User: What is the target, and where does the antibody sit on it?

Reply: It is an acylphosphatase from Psychromonas. The site combines a helical stretch rich in basic and aromatic residues with neighbouring loops and strands.

User: Here is the target: MEEQDIQYVYKAIVKGKVQGVGFRYFTSKQAKRFNVLGHAKNLQDGSVEVLMLAKKASLLSLIQWLENGPETAIVESFEGEFIDVTEIGDEKPSGFSCL

And here is the starting antibody Fv: VH: QVQLQESGPGLVKPSETLSLTCTVSGGSVGSDQWSWIRQPPGKGLEWIGYIIYEGRTNYNPSLRSRVTISVDTSKNQFSLKLSSVTAADTAVYYCARVVYDDDIEIYAFDIWGQGTMVTVSS VL: DIQMTQSPSSLSASVGDRVTITCQASQDIIDELNWYQQKPGKAPKLLIYDASNLYTGVPSRFSGSGSGTDFTFTISSLQPEDIATYYCQQSDSKPFTFGLGTKVDIK

Here is the predicted structure of the unmutated complex.
Amino acid sequence: MEEQDIQYVYKAIVKGKVQGVGFRYFTSKQAKRFNVLGHAKNLQDGSVEVLMLAKKASLLSLIQWLENGPETAIVESFEGEFIDVTEIGDEKPSGFSCL
Amino acid sequence: QVQLQESGPGLVKPSETLSLTCTVSGGSVGSDQWSWIRQPPGKGLEWIGYIIYEGRTNYNPSLRSRVTISVDTSKNQFSLKLSSVTAADTAVYYCARVVYDDDIEIYAFDIWGQGTMVTVSS
Amino acid sequence: DIQMTQSPSSLSASVGDRVTITCQASQDIIDELNWYQQKPGKAPKLLIYDASNLYTGVPSRFSGSGSGTDFTFTISSLQPEDIATYYCQQSDSKPFTFGLGTKVDIK
Repeated sequence: MEEQDIQYVYKAIVKGKVQGVGFRYFTSKQAKRFNVLGHAKNLQDGSVEVLMLAKKASLLSLIQWLENGPETAIVESFEGEFIDVTEIGDEKPSGFSCL
Repeated sequence: QVQLQESGPGLVKPSETLSLTCTVSGGSVGSDQWSWIRQPPGKGLEWIGYIIYEGRTNYNPSLRSRVTISVDTSKNQFSLKLSSVTAADTAVYYCARVVYDDDIEIYAFDIWGQGTMVTVSS
Repeated sequence: DIQMTQSPSSLSASVGDRVTITCQASQDIIDELNWYQQKPGKAPKLLIYDASNLYTGVPSRFSGSGSGTDFTFTISSLQPEDIATYYCQQSDSKPFTFGLGTKVDIK
């Protein structure tokens, strides 16, 4: 398995003015552009959970974009970690969903 | 149901400032995002700019040095000022609502005013 | 600026004909493309958003498809009330830009 074929999983929590402002929509469009699978999910505390599955270069590209987010949002914090691919179970995302 | 109506002078002299107002009814100007779009006679559409929450604006670079879009919440209106006009600024001017929604994945101008013709002439 | 190239600039067809209009973006816009109908003397109306989604209240004879740079708008069976100019518009990048329009007439 070549290094560039290895898929990584990154899970982030994004806080700020990030719900009701198109954040999940614009994130999903960037994810499709960078070929990243996963989701952007609104959480009850007003934050957004972003799960990302991709090759490392694609993942880092989306992470870099997410640090500021779309102009319609205010990202106050972005905190995430790589997790083991086995932690997402056998049913991997087939696209990028807004939840 | 949100409705938009443009108002302002139909004739503006060259070098003066074009000033238009869009009155919002059936909704609050503070609750949505708003845009101005123009169409010269017999030609296509040109996006002028928009105003979003907290008064943030984004203007077409071709017009940025001459354009101001602002909101007046007390009158439930938003406005366009375009300075130093020439004949090239003759157009029908539309106000429109910008909608973006994560659930139905829309990013478009979904509600438009009927338009107002502005002629720049001596 | 993303340039939007519409084709054809005008067409004439008979009632009941299938009408197809194309729109090409100068760079990849994914599916962030909208279609508007404008009748003479009226404001544009949103018909299709995000390349293929039918806006509320729009007749099902209208449809859209495509992604990336190449997009298609179709009227499956042209009706007399469809006489209008149709515009594509990208919402991927500022400034938002429109195609030059396609004028659709009845023979």

How should I read the results?

Reply: All structures and effects on binding here are computed, not measured. Numbering runs sequentially along each chain, rather than following an antibody scheme. Each variant is compared with the working design, the best so far.

User: I'm thinking about heavy-chain Tyr100His. The tyrosine packs against the target's Val21 and Thr72. Worth it?

Reply: Probably not; binding is predicted to fall sharply. No reliable pose emerges. The smaller, more polar histidine may cover that patch poorly.

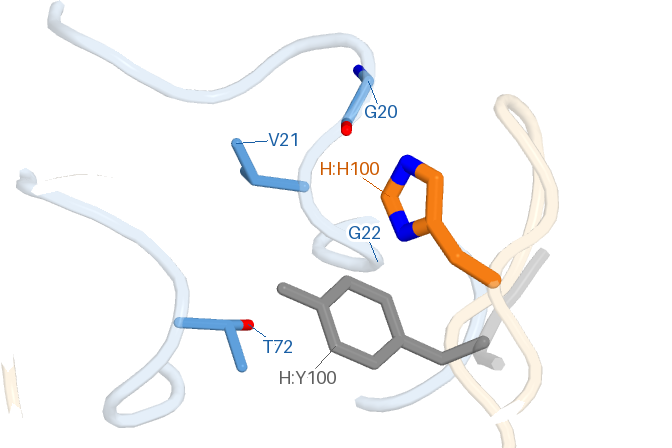
Heavy-chain Tyr100His, overlaid on the earlier pose near target Val21 and Thr72, with the old side chain gray, the new one orange and target residues blue. In every panel, a dashed line is a polar contact in that particular model; the text counts only contacts that most of the models share.

User: Heavy-chain Glu105 rests against target Tyr25. Rate Glu105Gln: helps, hurts or neutral?

Reply: It hurts predicted binding badly, leaving the pose uncertain. Glutamine keeps the shape but drops the charge, which may matter beside this basic helix.

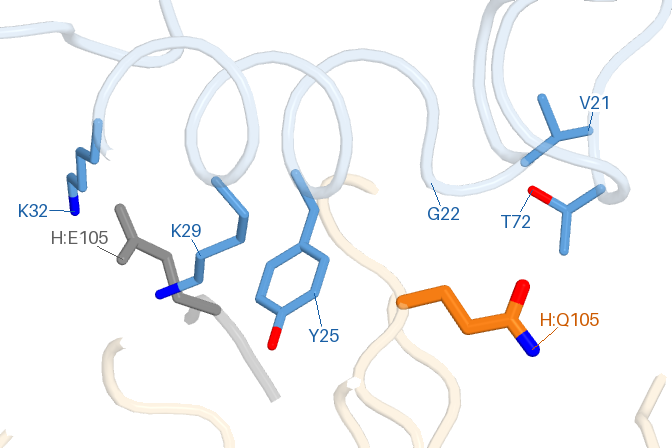
Heavy-chain Glu105Gln, overlaid on the earlier pose near target Tyr25, Lys29 and Lys32.

User: Heavy-chain Tyr50 hydrogen-bonds to target Glu71. I'm curious whether Tyr50Thr holds the target more firmly.

Reply: No, far less firmly, by prediction. The model cannot place the antibody with confidence. Threonine also has a hydroxyl, but is probably too short to reach Glu71.

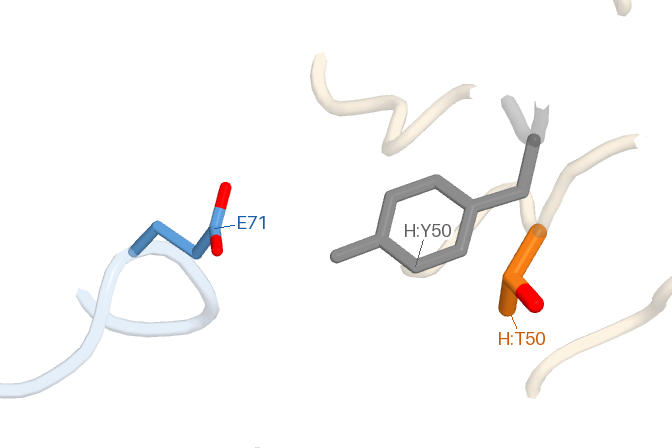
Heavy-chain Tyr50Thr with target Glu71.

User: Light-chain Ser91 has no lasting contact with the target. Would Ser91Ile bind less well?

Reply: No, it is predicted to bind better, and becomes the working design. Isoleucine makes no lasting contact either. Elsewhere, light-chain Asp31 gains a salt bridge to target Lys32 and heavy-chain Tyr53 bonds to target Thr72's backbone, while heavy-chain Asn58 loses its bond to target Glu71. The extra bulk may reposition neighbouring loops.

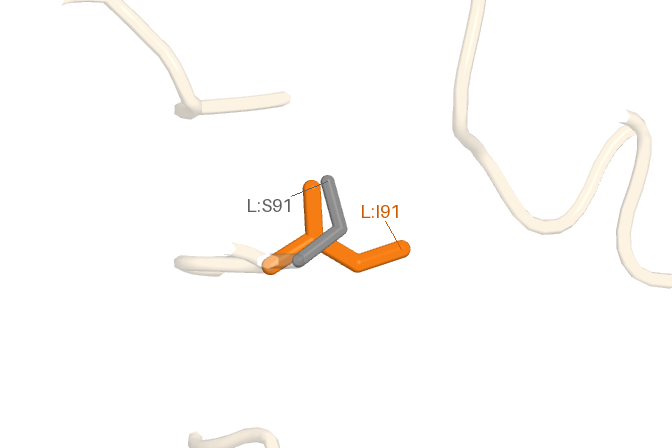
Light-chain Ser91Ile, with no target residue close enough to draw.

User: Heavy-chain Ile106 only grazes target Tyr25. Pick the word for Ile106Leu's binding: stronger or weaker?

Reply: Weaker, in the prediction. Leucine has no steady hold on the target, and heavy-chain Ile52 slips off target Glu71. Some polar contacts appear elsewhere, so the contacts don't readily explain the loss.

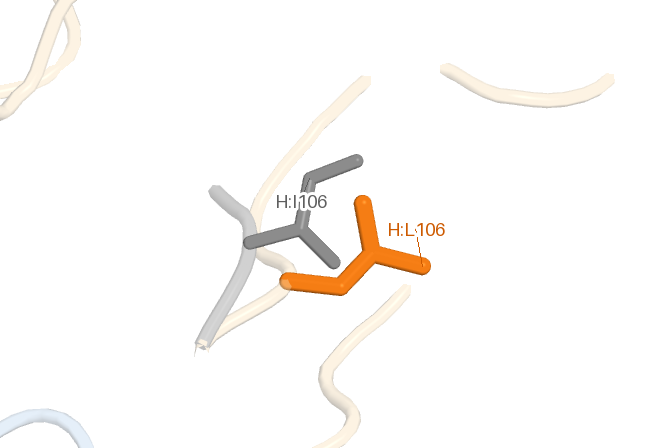
Heavy-chain Ile106Leu, with no target residue in drawing range.

User: Heavy-chain Gln33 just brushes target Thr72. Is Gln33Phe worth making?

Reply: Not for binding; little change is expected. The ring packs on Thr72, but heavy-chain Ile52 loses that contact and heavy-chain Asp102 stops packing on target Tyr25. Gains and losses seem to cancel.

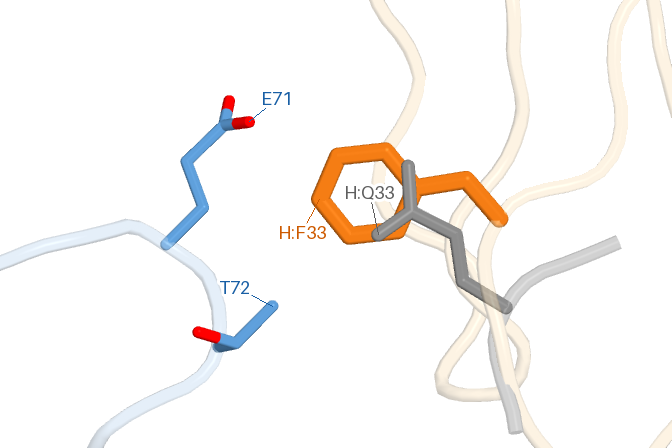
Heavy-chain Gln33Phe beside target Glu71 and Thr72.

User: Rate heavy-chain Ile52Met together with light-chain Asp50Glu. The isoleucine packs on target Glu71 and Thr72, and the aspartate forms a salt bridge with target Lys29.

Reply: The pair hurts predicted binding severely, and no trustworthy pose results. Both replacements are longer and more flexible, which might spoil a close fit, but neither can be blamed individually.

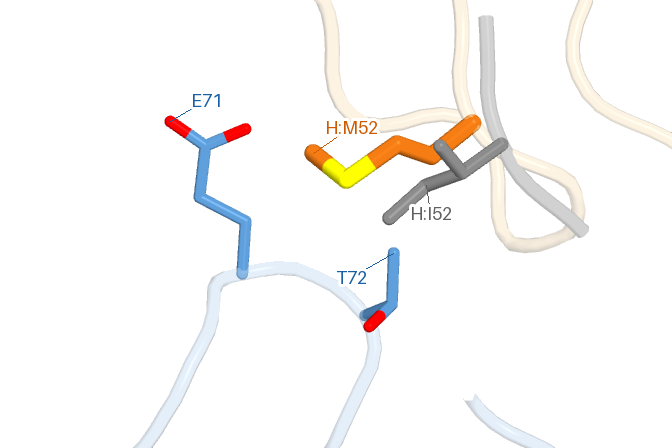
Heavy-chain Ile52Met beside target Glu71 and Thr72.

User: Light-chain Asp31 forms salt bridges with target Lys29 and Lys32. Does Asp31Glu tighten the grip?

Reply: No, the modelled grip is about as firm. Glutamate keeps the Lys32 bridge, while light-chain Glu32 takes over Lys29. Both lysines still have acidic partners, which probably explains the tie.

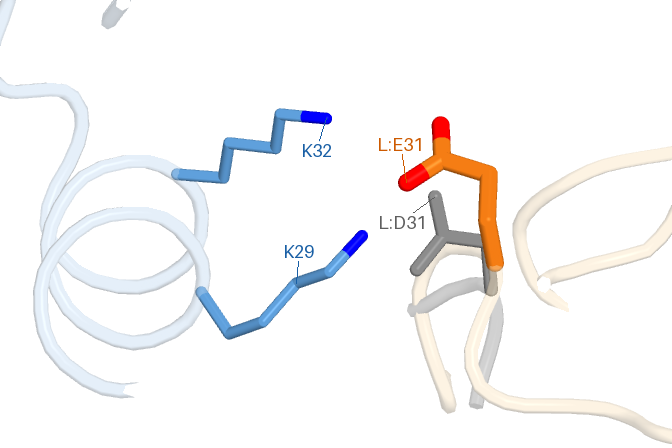
Light-chain Asp31Glu with target Lys29 and Lys32.

User: Heavy-chain Asp101 hardly meets target Tyr25. Would Asp101Ile bind less well?

Reply: Yes, much less well, by prediction, with no dependable pose. Such a faint contact doesn't explain this; the aspartate may support its loop's shape or supply useful charge.

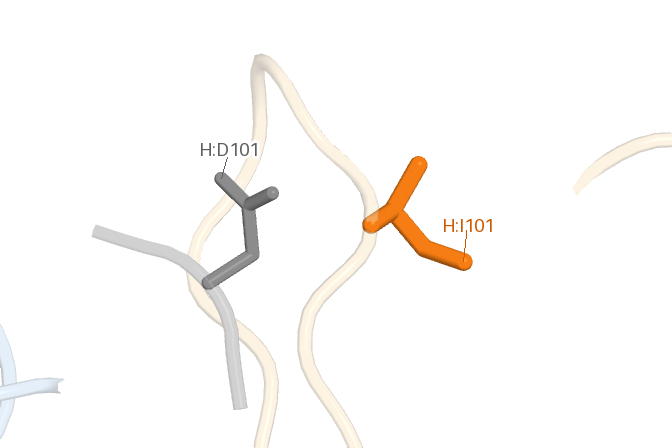
Heavy-chain Asp101Ile, overlaid on the earlier pose with no target residue near enough to show.

User: Light-chain Ile30 lies against target Lys32 and Arg33, and light-chain Asp31 pairs with target Lys29 and Lys32. With Ile30Gly and Asp31Leu together, stronger or weaker?

Reply: Much weaker, as computed, and the pose is unresolved. Glycine removes a packing side chain and leucine removes a charge; either or both could be responsible.

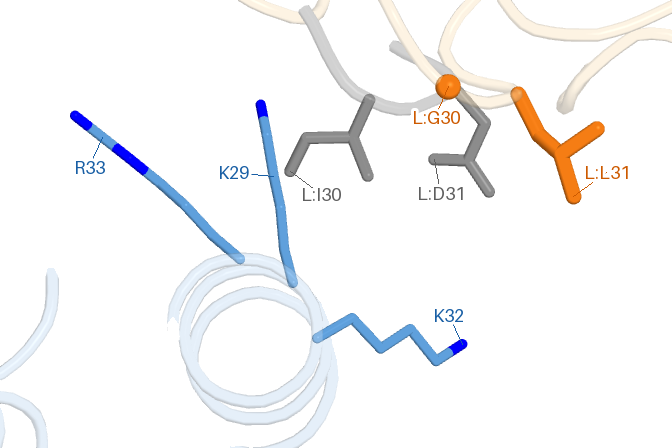
Light-chain Ile30Gly and Asp31Leu near target Lys29, Lys32 and Arg33.

User: Heavy-chain Asn58 now only skims target Glu71. Is Asn58Ser worthwhile?

Reply: Not for binding, which is predicted to stay about level. Serine makes no steady contact, and heavy-chain Asp102 loses its packing on target Tyr25. The asparagine apparently contributes little here.

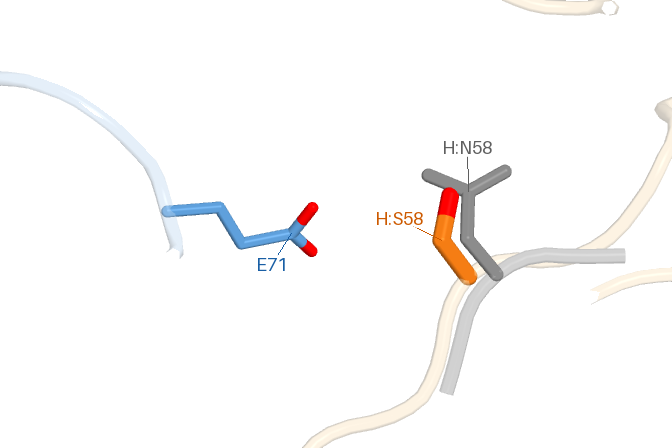
Heavy-chain Asn58Ser with target Glu71.

User: Heavy-chain Ile52 packs on target Glu71 and Thr72. Light-chain Glu32 hydrogen-bonds to target Tyr25 and leans on target Lys29. Do Ile52Leu and Glu32Ile together help, hurt or neither?

Reply: They help predicted binding, and both enter the working design. Leucine keeps the Glu71 contact, and isoleucine packs on Lys29 without the Tyr25 bond. Among other shifts, heavy-chain Tyr100 reaches target Phe26 and heavy-chain Asn58 bonds to Glu71 again. A nonpolar side chain may suit lysine's hydrocarbon stem, but neither swap can be credited alone.

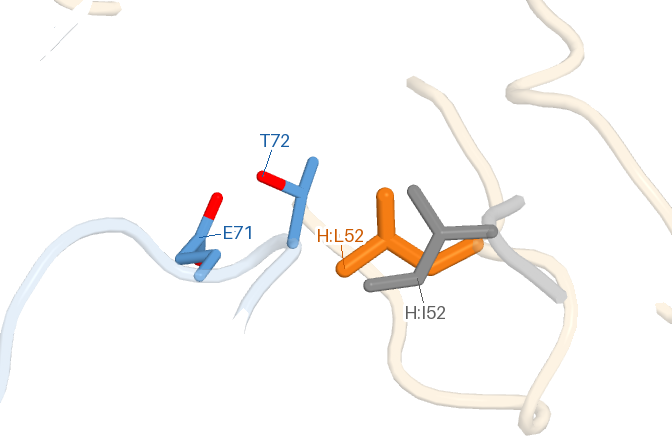
Heavy-chain Ile52Leu beside target Glu71 and Thr72.

User: Heavy-chain Gln33 still just brushes target Thr72. I wonder whether Gln33Leu holds the target more firmly.

Reply: Yes, more firmly, in the prediction, so it joins the working design. Leucine has no steady target contact. Heavy-chain Asp102 regains packing on target Tyr25 but loses bonds to the target backbone, so the contacts leave the gain unexplained. Leucine may fit within the antibody without the crowding phenylalanine could cause.

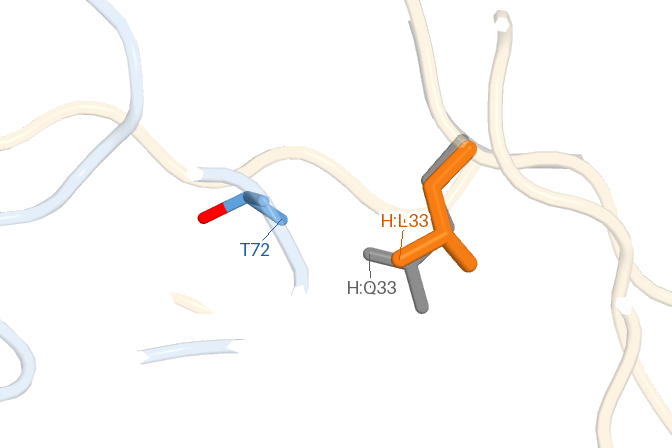
Heavy-chain Gln33Leu near target Thr72.

User: Heavy-chain Asp102 packs on target Gly22, Arg24 and Tyr25, bonds to the backbone of Phe23 and Arg24, and forms a salt bridge with Arg24. Would Asp102Glu bind less well?

Reply: Yes, less well, as modelled. Glutamate keeps those contacts and adds a bond to target Gly20's backbone, while heavy-chain Glu105 loses its packing on target Cys98. The longer side chain may strain the loop.

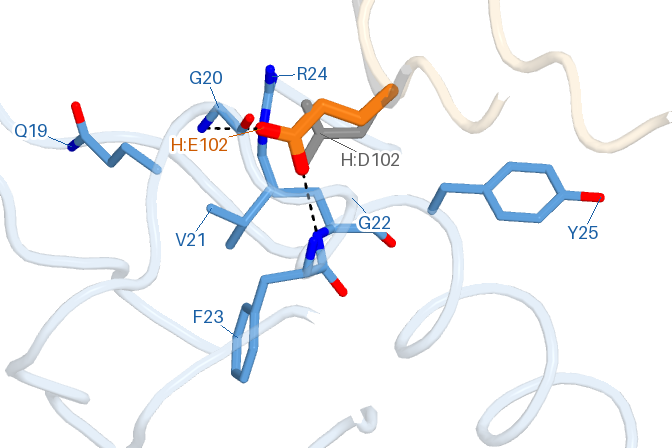
Heavy-chain Asp102Glu among target Gly20, Gly22, Phe23, Arg24 and Tyr25.

User: Heavy-chain Tyr53 hydrogen-bonds to target Lys17, and light-chain Asp31 bridges target Lys29 and Lys32. Tyr53Ile plus Asp31Gln: stronger or weaker?

Reply: Far weaker, by prediction. Isoleucine loses the Lys17 bond, and glutamine only grazes Lys29 and Lys32. Heavy-chain Tyr100 also leaves target Phe26. Losing polar partners for the lysines is a likely cause, though the swaps' shares are unknown.

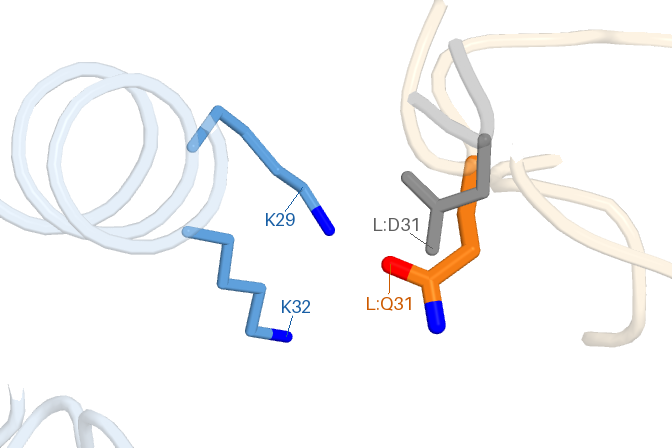
Light-chain Asp31Gln with target Lys29 and Lys32.

User: Heavy-chain Asn58 currently hydrogen-bonds to target Glu71. Is Asn58His worth it?

Reply: Not for binding; no real change is expected. Histidine keeps the bond and adds packing on Glu71. Together with the serine result, this suggests a tolerant position.

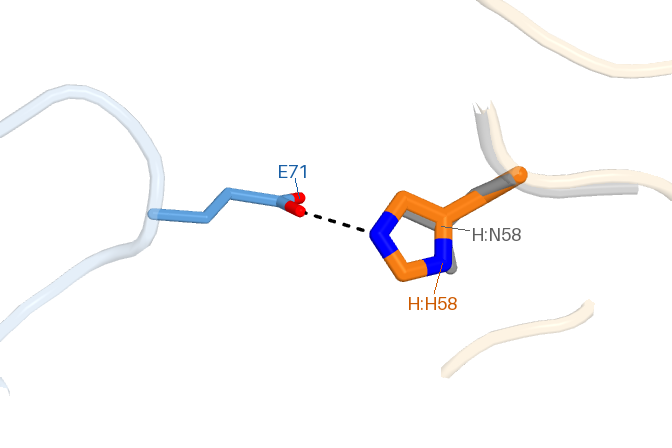
Heavy-chain Asn58His with target Glu71.

User: Heavy-chain Tyr100 now packs on target Val21, Phe26 and Thr72. How do you rate Tyr100Gln?

Reply: It hurts predicted binding greatly. Glutamine bonds to Val21's backbone and touches target Gly22 and Thr72, but no longer packs on Val21 or Phe26. As with histidine, a smaller polar side chain seems a poor substitute for tyrosine's broad ring.

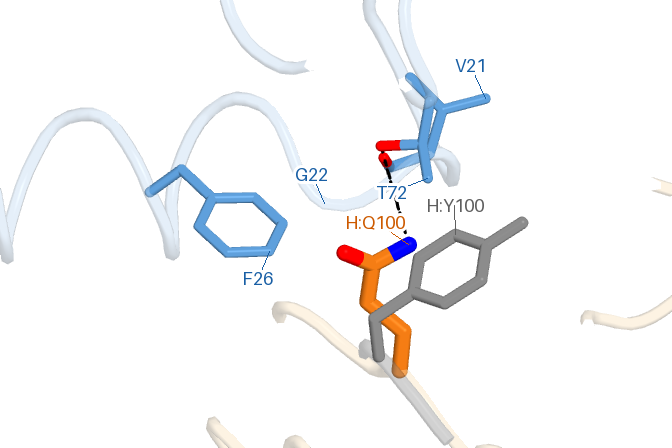
Heavy-chain Tyr100Gln among target Val21, Gly22, Phe26 and Thr72.

User: Which design is best overall?

Reply: The one carrying heavy-chain Gln33Leu and Ile52Leu with light-chain Glu32Ile and Ser91Ile. It is predicted to bind far better than the start, with a confidently modelled interface.

Its sequence is: VH: QVQLQESGPGLVKPSETLSLTCTVSGGSVGSDLWSWIRQPPGKGLEWIGYILYEGRTNYNPSLRSRVTISVDTSKNQFSLKLSSVTAADTAVYYCARVVYDDDIEIYAFDIWGQGTMVTVSS VL: DIQMTQSPSSLSASVGDRVTITCQASQDIIDILNWYQQKPGKAPKLLIYDASNLYTGVPSRFSGSGSGTDFTFTISSLQPEDIATYYCQQIDSKPFTFGLGTKVDIK

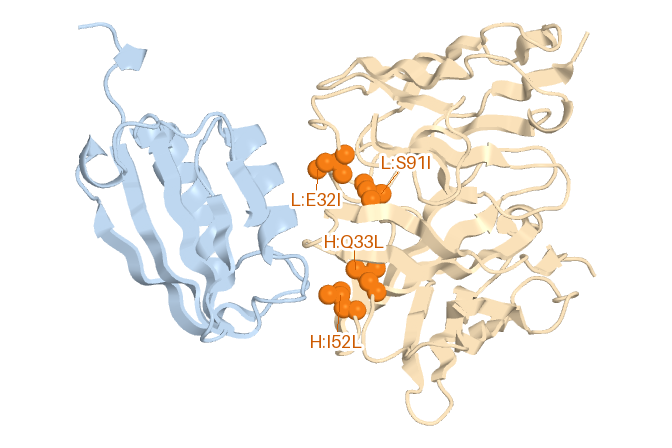
The final complex, with the target pale blue, the antibody pale orange and side chains that differ from the start as orange spheres.

User: So what does this target want from a binder?

Reply: The predictions favor acidic residues facing its basic helix: heavy-chain Asp102 and Asp103 at target Arg24, light-chain Asp31 and Asp50 at Lys29, with Asp31 also reaching Lys32, and light-chain Asp92 at Arg33. Heavy-chain position 102 prefers the shorter acid, while light-chain 31 accepts either.

They also favor heavy-chain Tyr100 over the target's Val21, Phe26 and Thr72, and heavy-chain Tyr50 reaching its Glu71. Heavy-chain Tyr107 against target Tyr25 and Phe26, and light-chain Lys94 paired with Glu71, persist but are untested.

Aliphatic side chains suit heavy-chain 33 and light-chain 91, just off the interface, and, as a pair, heavy-chain 52 and light-chain 32. Heavy-chain 58 is forgiving.

The predictions argue against shrinking heavy-chain Tyr50 or Tyr100, neutralizing heavy-chain Asp101 or Glu105, or trading heavy-chain Ile106 for leucine. Removing light-chain Asp31's charge also looks risky, though it is only tested alongside other swaps.